Editing a minibinder against a metal-sensitive transcriptional regulator

The target is a metal-sensitive transcriptional regulator from the Patescibacteria group.

Target sequence: MCMEHSRFERHKKTIHHINRIEGQLKVLKRYITEDKPCHDIAHLTASVAESFNALKIRTLEGFVLHELTDKKTSEKKRKEKLTKIINLYK

Starting binder, the first template: MSRDELRERLREQSERADALERRLAEYARRHPGDPVGQLRRANNAEKKALLDEIERILDEAES

In silico complex, binder last:
């Protein structure tokens, strides 16, 4: 499988995921402007946060795939890059 | 950082996702049909599926 085609498909999925988050944010703004109960606003806010967590994991998947197939970067440099990226997912 | 450290972080995230699913399933039993509750479960399930996929990728790379 060509790396450029695989990355293109993952980027399309990531963009679609972002679009879904944008839709959820629009609904959240509407809840606030319509003065919906605090409980409903809190749950929708949590849903948006959970969707961002999933997005973070989606980008980690892409990073892992790239690093496992990248033969131009030394093993030492790959380990350093992985360490820095993993700290974002704590 | 080795692949062992990555697997540990993935396991931690998977455990958090499982714990959240348990809470969301309890909420769903008390509020059947709540669309926001359903959305929260779907978002968390997507995170879990992505974590499982990364584990499979790592397993294949080690074989």
């Amino acid at each position: 499988m060509c790396m450029e085609h695989s990355r293109f498909e993952r980027h399309k999925k990531t963009i679609h995921h972002i679009n879904r988050i944008e839709g959820q944010l629009k609904v959240l703004k509407r809840y606030i402007t319509e003065d919906k109960p605090c409980h409903d606003i809190a749950h929708l806010t949590a849903s948006v946060a959970e969707s961002f967590n999933a997005l973070k994991i989606r980008t980690l998947e892409g990073f892992v795939l790239h690093e496992l197939t990248d033969k131009k970067t030394s093993e030492k440099k790959r380990k350093e890059k992985l360490t820095k990226i993993i700290n974002l997912y704590k | 950082m080795s692949r062992d450290e990555l697997r540990e972080r993935l396991r931690e995230q998977s455990e958090r996702a499982d714990a959240l699913e348990r809470r969301l399933a309890e909420y769903a039993r008390r509020h059947p049909g709540d669309p926001v509750g359903q959305l929260r479960r779907a978002n968390n399930a997507e995170k879990k599926a992505l974590l499982d996929e990364i584990e499979r990728i790592l397993d294949e790379a080690e074989s």

Nothing here has been measured: all structures and effects on binding are a model's predictions.

Is the binder edit L50->H expected to increase affinity for the target? Yes, an increase is expected. In the binder's second helix, L50 rests against target I57 and R58. Histidine keeps both contacts and adds a hydrogen bond to target E61, which leucine cannot make. That bond plausibly explains the gain, although nearby binder residues also pick up contacts and binder M1 lets go of the target. This mutant becomes the template.

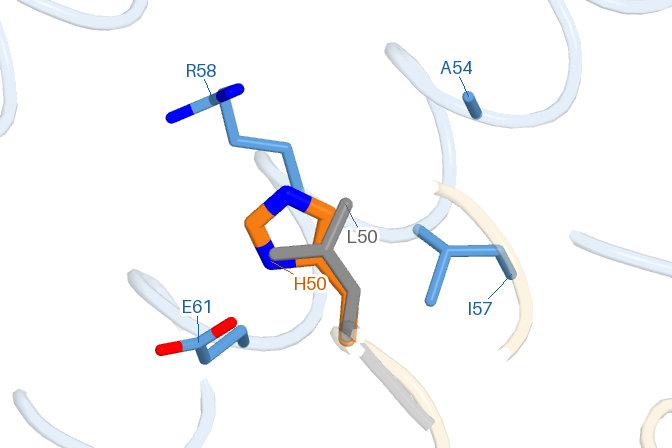
L50->H beside target A54, I57, R58 and E61, with the old side chain gray, the new one orange and target residues blue. Only one of the repeated predictions is pictured each time, with dashes for its possible hydrogen bonds; the description keeps to bonds found in a majority of the models.

Does the mutant with G37->N and E53->N, both in the second helix, show enhanced predicted affinity over the template? Yes, enhanced. Binder E53 holds a negative charge close to target E61, whereas neutral asparagine hydrogen bonds to it. Binder N37 only grazes target H43, where glycine has no lasting contact. Relief of repulsion is the likelier explanation, but neither edit is tried alone. Both are carried forward.

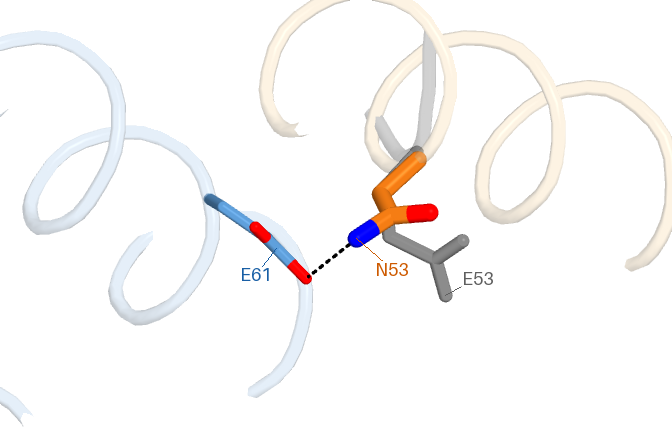
E53->N beside target E61.

In which direction do R9->V, in the first helix, and V36->L, in the second, push predicted binding? Nowhere; it stays about where it is. Valine removes the positive charge near target K90 and lies against target Y89 and K90. Leucine at 36 keeps target H43 and L44 and reaches D40. These apparent gains may be offset elsewhere, since binder R40 loses its hydrogen bond to target H43 and binder L39 leaves target Q24. The template is unchanged.

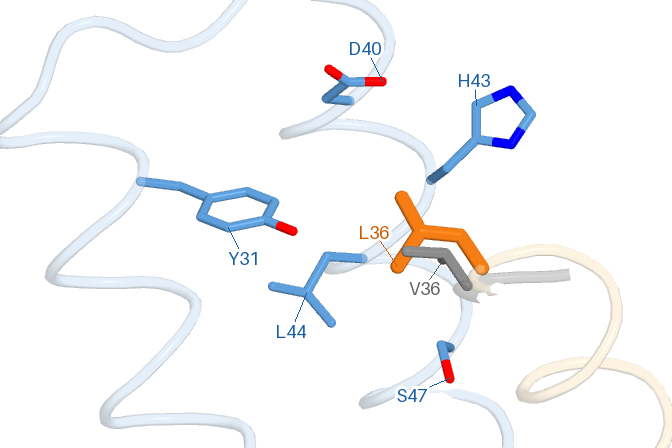
V36->L with target Y31, D40, H43, L44 and S47.

Should you prioritize S2->G when choosing binders to make? There is no particular reason to; predicted binding is about the same. Near the start of the first helix, serine only brushes target K79, L82, T83 and I86, and glycine still brushes K79 and I86. There seems to be little to lose here. The template keeps S2.

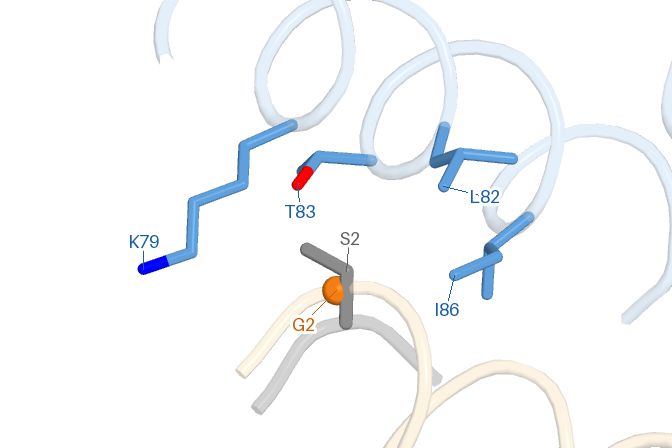
S2->G with target K79, L82, T83 and I86.

Is K47->A expected to increase affinity? No; little change is expected. From the middle of the second helix, lysine stretches across target N53, A54 and I57. Alanine reaches only A54, which binder E46 now touches as well. The long lysine side chain therefore appears dispensable, but the template stays as it is.

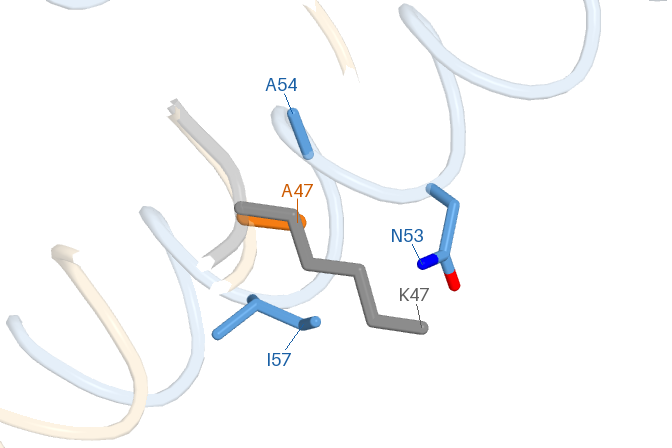
K47->A with target N53, A54 and I57.

Does the I54->L mutant show enhanced affinity over the template? No, its computed affinity is greatly diminished. At this second-helix position, both side chains sit against target L60, E61 and V64, so the contacts do not explain the loss. Isoleucine and leucine are equal in size but branch at different carbons, which suggests a site sensitive to shape. The template keeps I54.

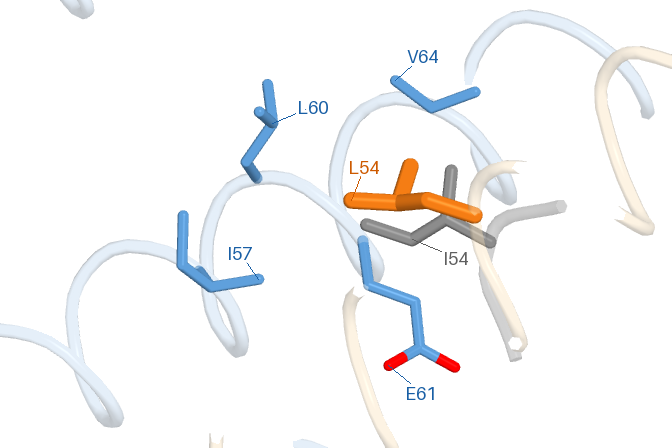
I54->L with target I57, L60, E61 and V64.

In which direction does N43->L push modelled binding? Sharply downward. Binder N43, in the second helix, hydrogen bonds to both the backbone and the side chain of target S47 while fitting against E50 and S51. Leucine can form neither bond and only skims target Q24, S51 and A54, while binder K47 and H50 lose some contact too. The asparagine probably anchors this stretch of helix, and it stays.

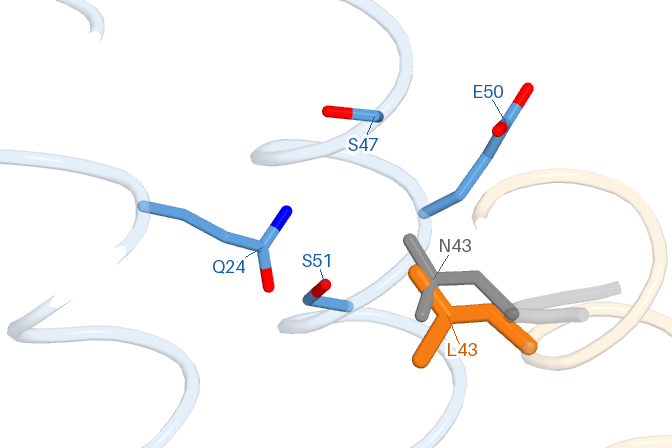
N43->L with target Q24, S47, E50 and S51.

Should you prioritize the mutant combining S2->L and K47->I? No, deprioritize it; predicted binding falls. Leucine at 2 settles onto target K79, L82, T83 and I86, which serine only brushes. Isoleucine at 47 keeps target N53 and A54 but loses I57. Alanine loses that contact without penalty, so its absence is an unlikely cause. A branched side chain may fit poorly at 47, or the leucine may be responsible. Neither edit is kept.

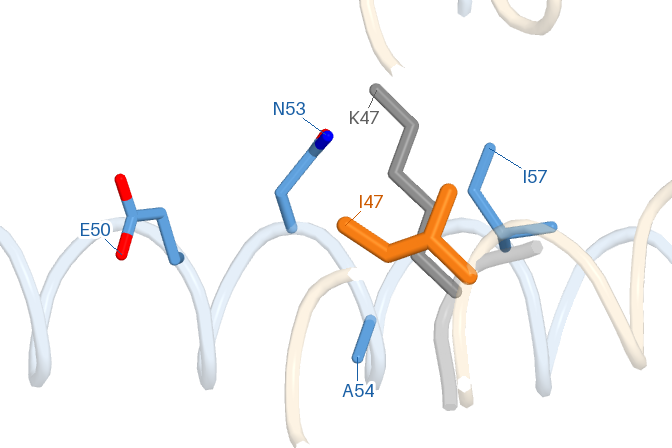
K47->I with target E50, N53, A54 and I57.

Are V36->Y and A61->I, at opposite ends of the second helix, expected to increase affinity? No; a large decrease is expected. Tyrosine retains target H43 and L44 and adds a hydrogen bond to Y31, while isoleucine firms up a faint contact with target L68. Binder R40 loses its hold on target H43, but that also happens in the R9->V, V36->L mutant without an overall cost. The contacts thus leave the drop unexplained, and neither edit can be singled out. Both are discarded.

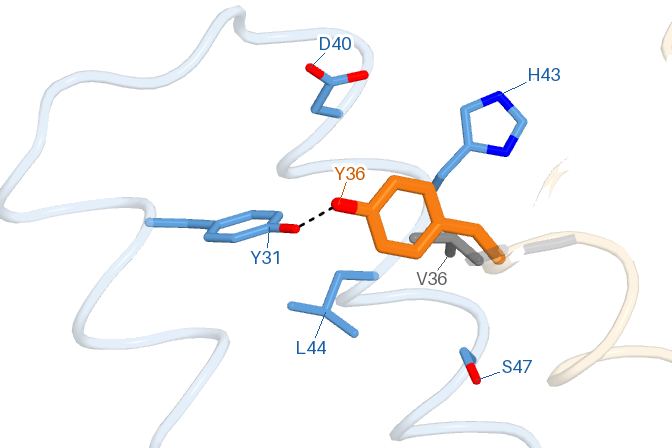
V36->Y with target Y31, D40, H43, L44 and S47.

Does the mutant with R9->L and K47->A show enhanced predicted affinity over the template? Yes, enhanced. Leucine replaces the positive charge beside target K90 with a nonpolar side chain lying against Y89 and K90, and binder L6 now meets target L60. Alanine at 47 again touches only target A54. Because K47->A alone makes little difference, the gain probably comes from R9->L or from the pairing. Valine at 9 reaches the same residues with no net benefit alongside V36->L, so charge removal may not be the whole story. Both R9->L and K47->A enter the template.

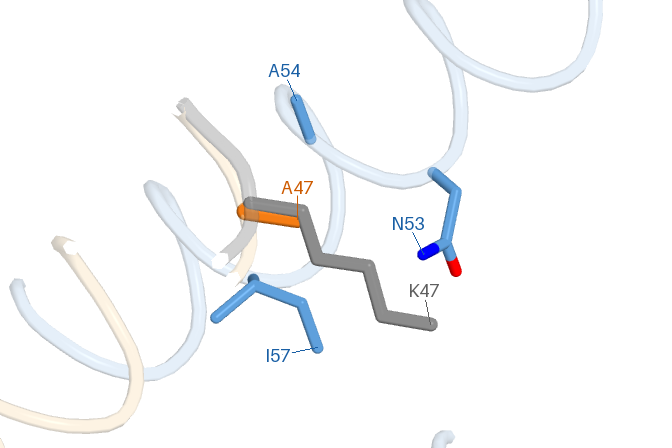
K47->A beside target N53, A54 and I57.

In which direction do L6->V and I54->W push predicted binding? Steeply downward. In the template, first-helix L6 contacts target L60 and I86, and binder I54 contacts target L60, E61 and V64. The mutant cannot be placed on the target reliably, so its contacts are unknown. Since even leucine fares badly at 54, bulky tryptophan is a reasonable suspect, though shortening L6 may contribute. Neither edit is adopted.

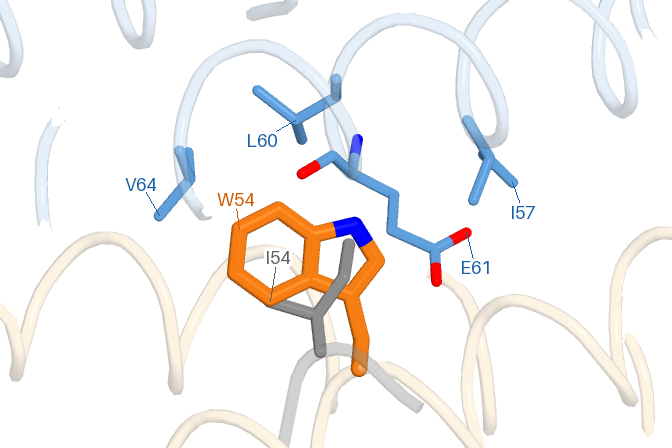
I54->W with target I57, L60, E61 and V64.

Should you prioritize Q13->L together with V36->W? There is no particular reason to; computed binding is essentially unchanged. In the first helix, Q13 makes glancing contact with target N53 and Y89, and leucine only grazes Y89. Tryptophan at 36 extends from target H43 to Y31 and L44, and binder Y27 gains a hydrogen bond to target H39. Lost contacts with target L60 and Q24 may cancel these additions. Bulk at 36 is apparently tolerable, but the template stands.

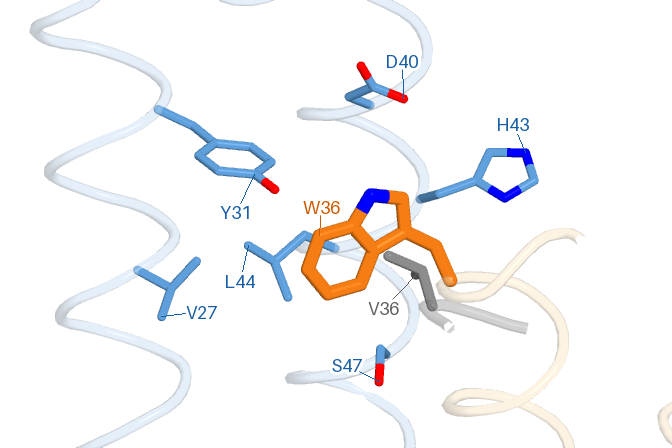
V36->W with target V27, Y31, D40, H43, L44 and S47.

Are Q13->W and L51->M expected to increase affinity? Yes, an increase is expected. Where glutamine hardly reaches the target, tryptophan spreads over target K56, I57, L60 and Y89, whose nonpolar surfaces should suit a broad aromatic ring. Binder L6 shifts from target L60 to V64, and binder L9 gives up target Y89. In the second helix, methionine at 51 touches target I57 just as leucine does. The contacts point toward tryptophan, though no mutant separates the edits. Both join the template.

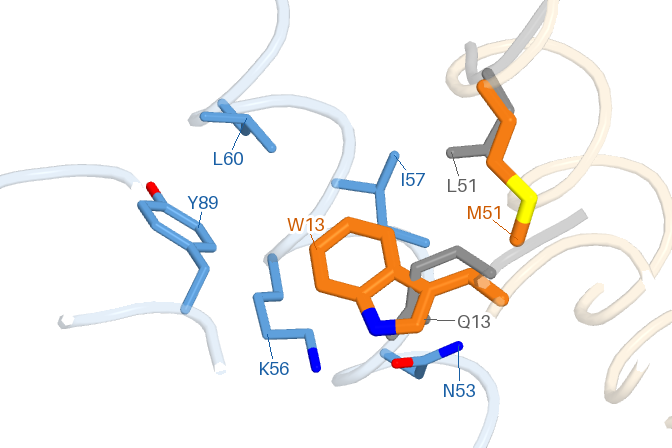
Q13->W and L51->M with target N53, K56, I57, L60 and Y89.

Does the V36->I mutant show enhanced affinity over the template? No, its predicted affinity is comparable. The slightly larger side chain keeps target H43 and adds L44, and binder R40 regains its hydrogen bond to target H43. Once again, more contact around this position brings no evident benefit. The template keeps V36.

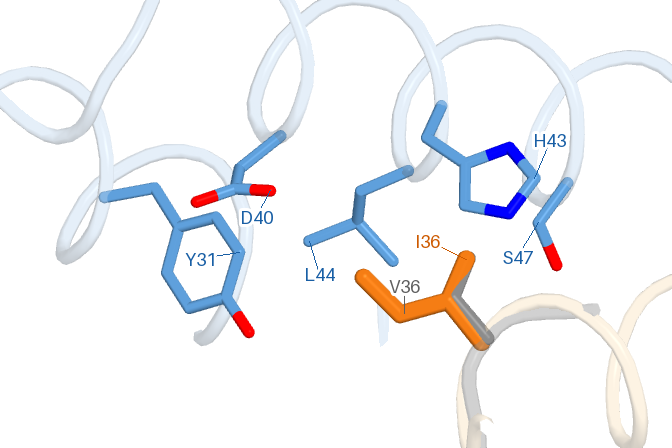
V36->I with target Y31, D40, H43, L44 and S47.

In which direction do V36->Q and E46->D push modelled binding? Downward. Glutamine touches target H43 as valine does, and binder Y27 gains a hydrogen bond to that histidine. In the second helix, E46 forms salt bridges with target R20 and R58, whereas aspartate loses both and retains only the contact with A54. It has the same charge but is one carbon shorter, so insufficient reach is the likely cause, although a cost from glutamine cannot be excluded. Both edits are dropped.

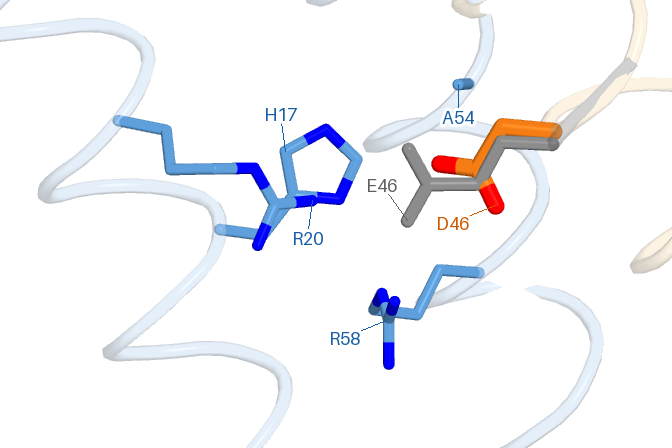
E46->D with target H17, R20, A54 and R58.

Should you prioritize the mutant with H50->L and N53->D? No, move it down your list; predicted binding falls. Leucine at 50 still rests on target I57 and R58, but both binder positions lose their hydrogen bonds to target E61, and aspartate puts a negative charge back beside it. The two effects are not separated, yet together they support the inference that E61 prefers uncharged hydrogen-bond donors nearby. The template keeps H50 and N53.

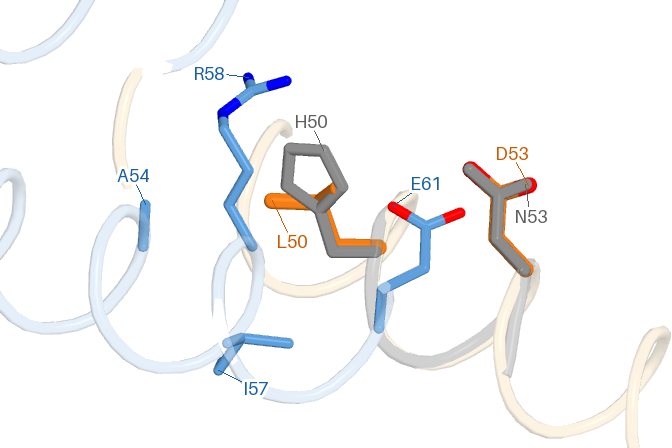
H50->L and N53->D with target A54, I57, R58 and E61.

The best design overall carries R9->L, Q13->W, G37->N, K47->A, L50->H, L51->M and E53->N. It is predicted to bind far better than the starting binder, and its interface is modelled with confidence.

Final sequence: MSRDELRELLREWSERADALERRLAEYARRHPGDPVNQLRRANNAEAKAHMDNIERILDEAES

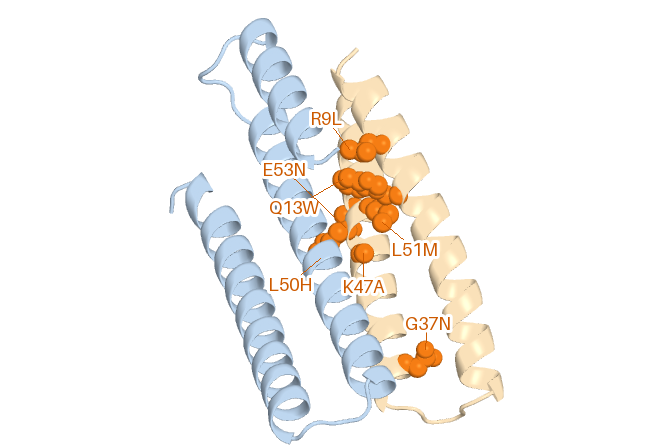
The whole final complex, with the target pale blue, the binder pale orange and side chains that differ from the start as orange spheres.

For this target, the predictions favor a second helix with well-placed polar side chains. Binder position 43 calls for asparagine to hydrogen bond with target S47, and position 46 appears to need the reach of glutamate to bridge target R20 and R58. Histidine at 50 and asparagine at 53 give target E61 hydrogen-bond partners. Binder R40 also forms a salt bridge with target E50, though no edit tests its importance.

For nonpolar contacts, the predictions favor isoleucine at binder position 54, against target L60, E61 and V64. On the less direct evidence of paired edits, they also favor tryptophan at 13, over target K56, I57, L60 and Y89, and leucine at 9, beside target K90. Alanine suffices at binder position 47, and no mutant that enlarges position 2 or 36 improves predicted binding. The predictions argue against placing negative charge near target E61, making binder N43 nonpolar, shortening binder E46, or reshaping binder I54, even with a residue as similar as leucine.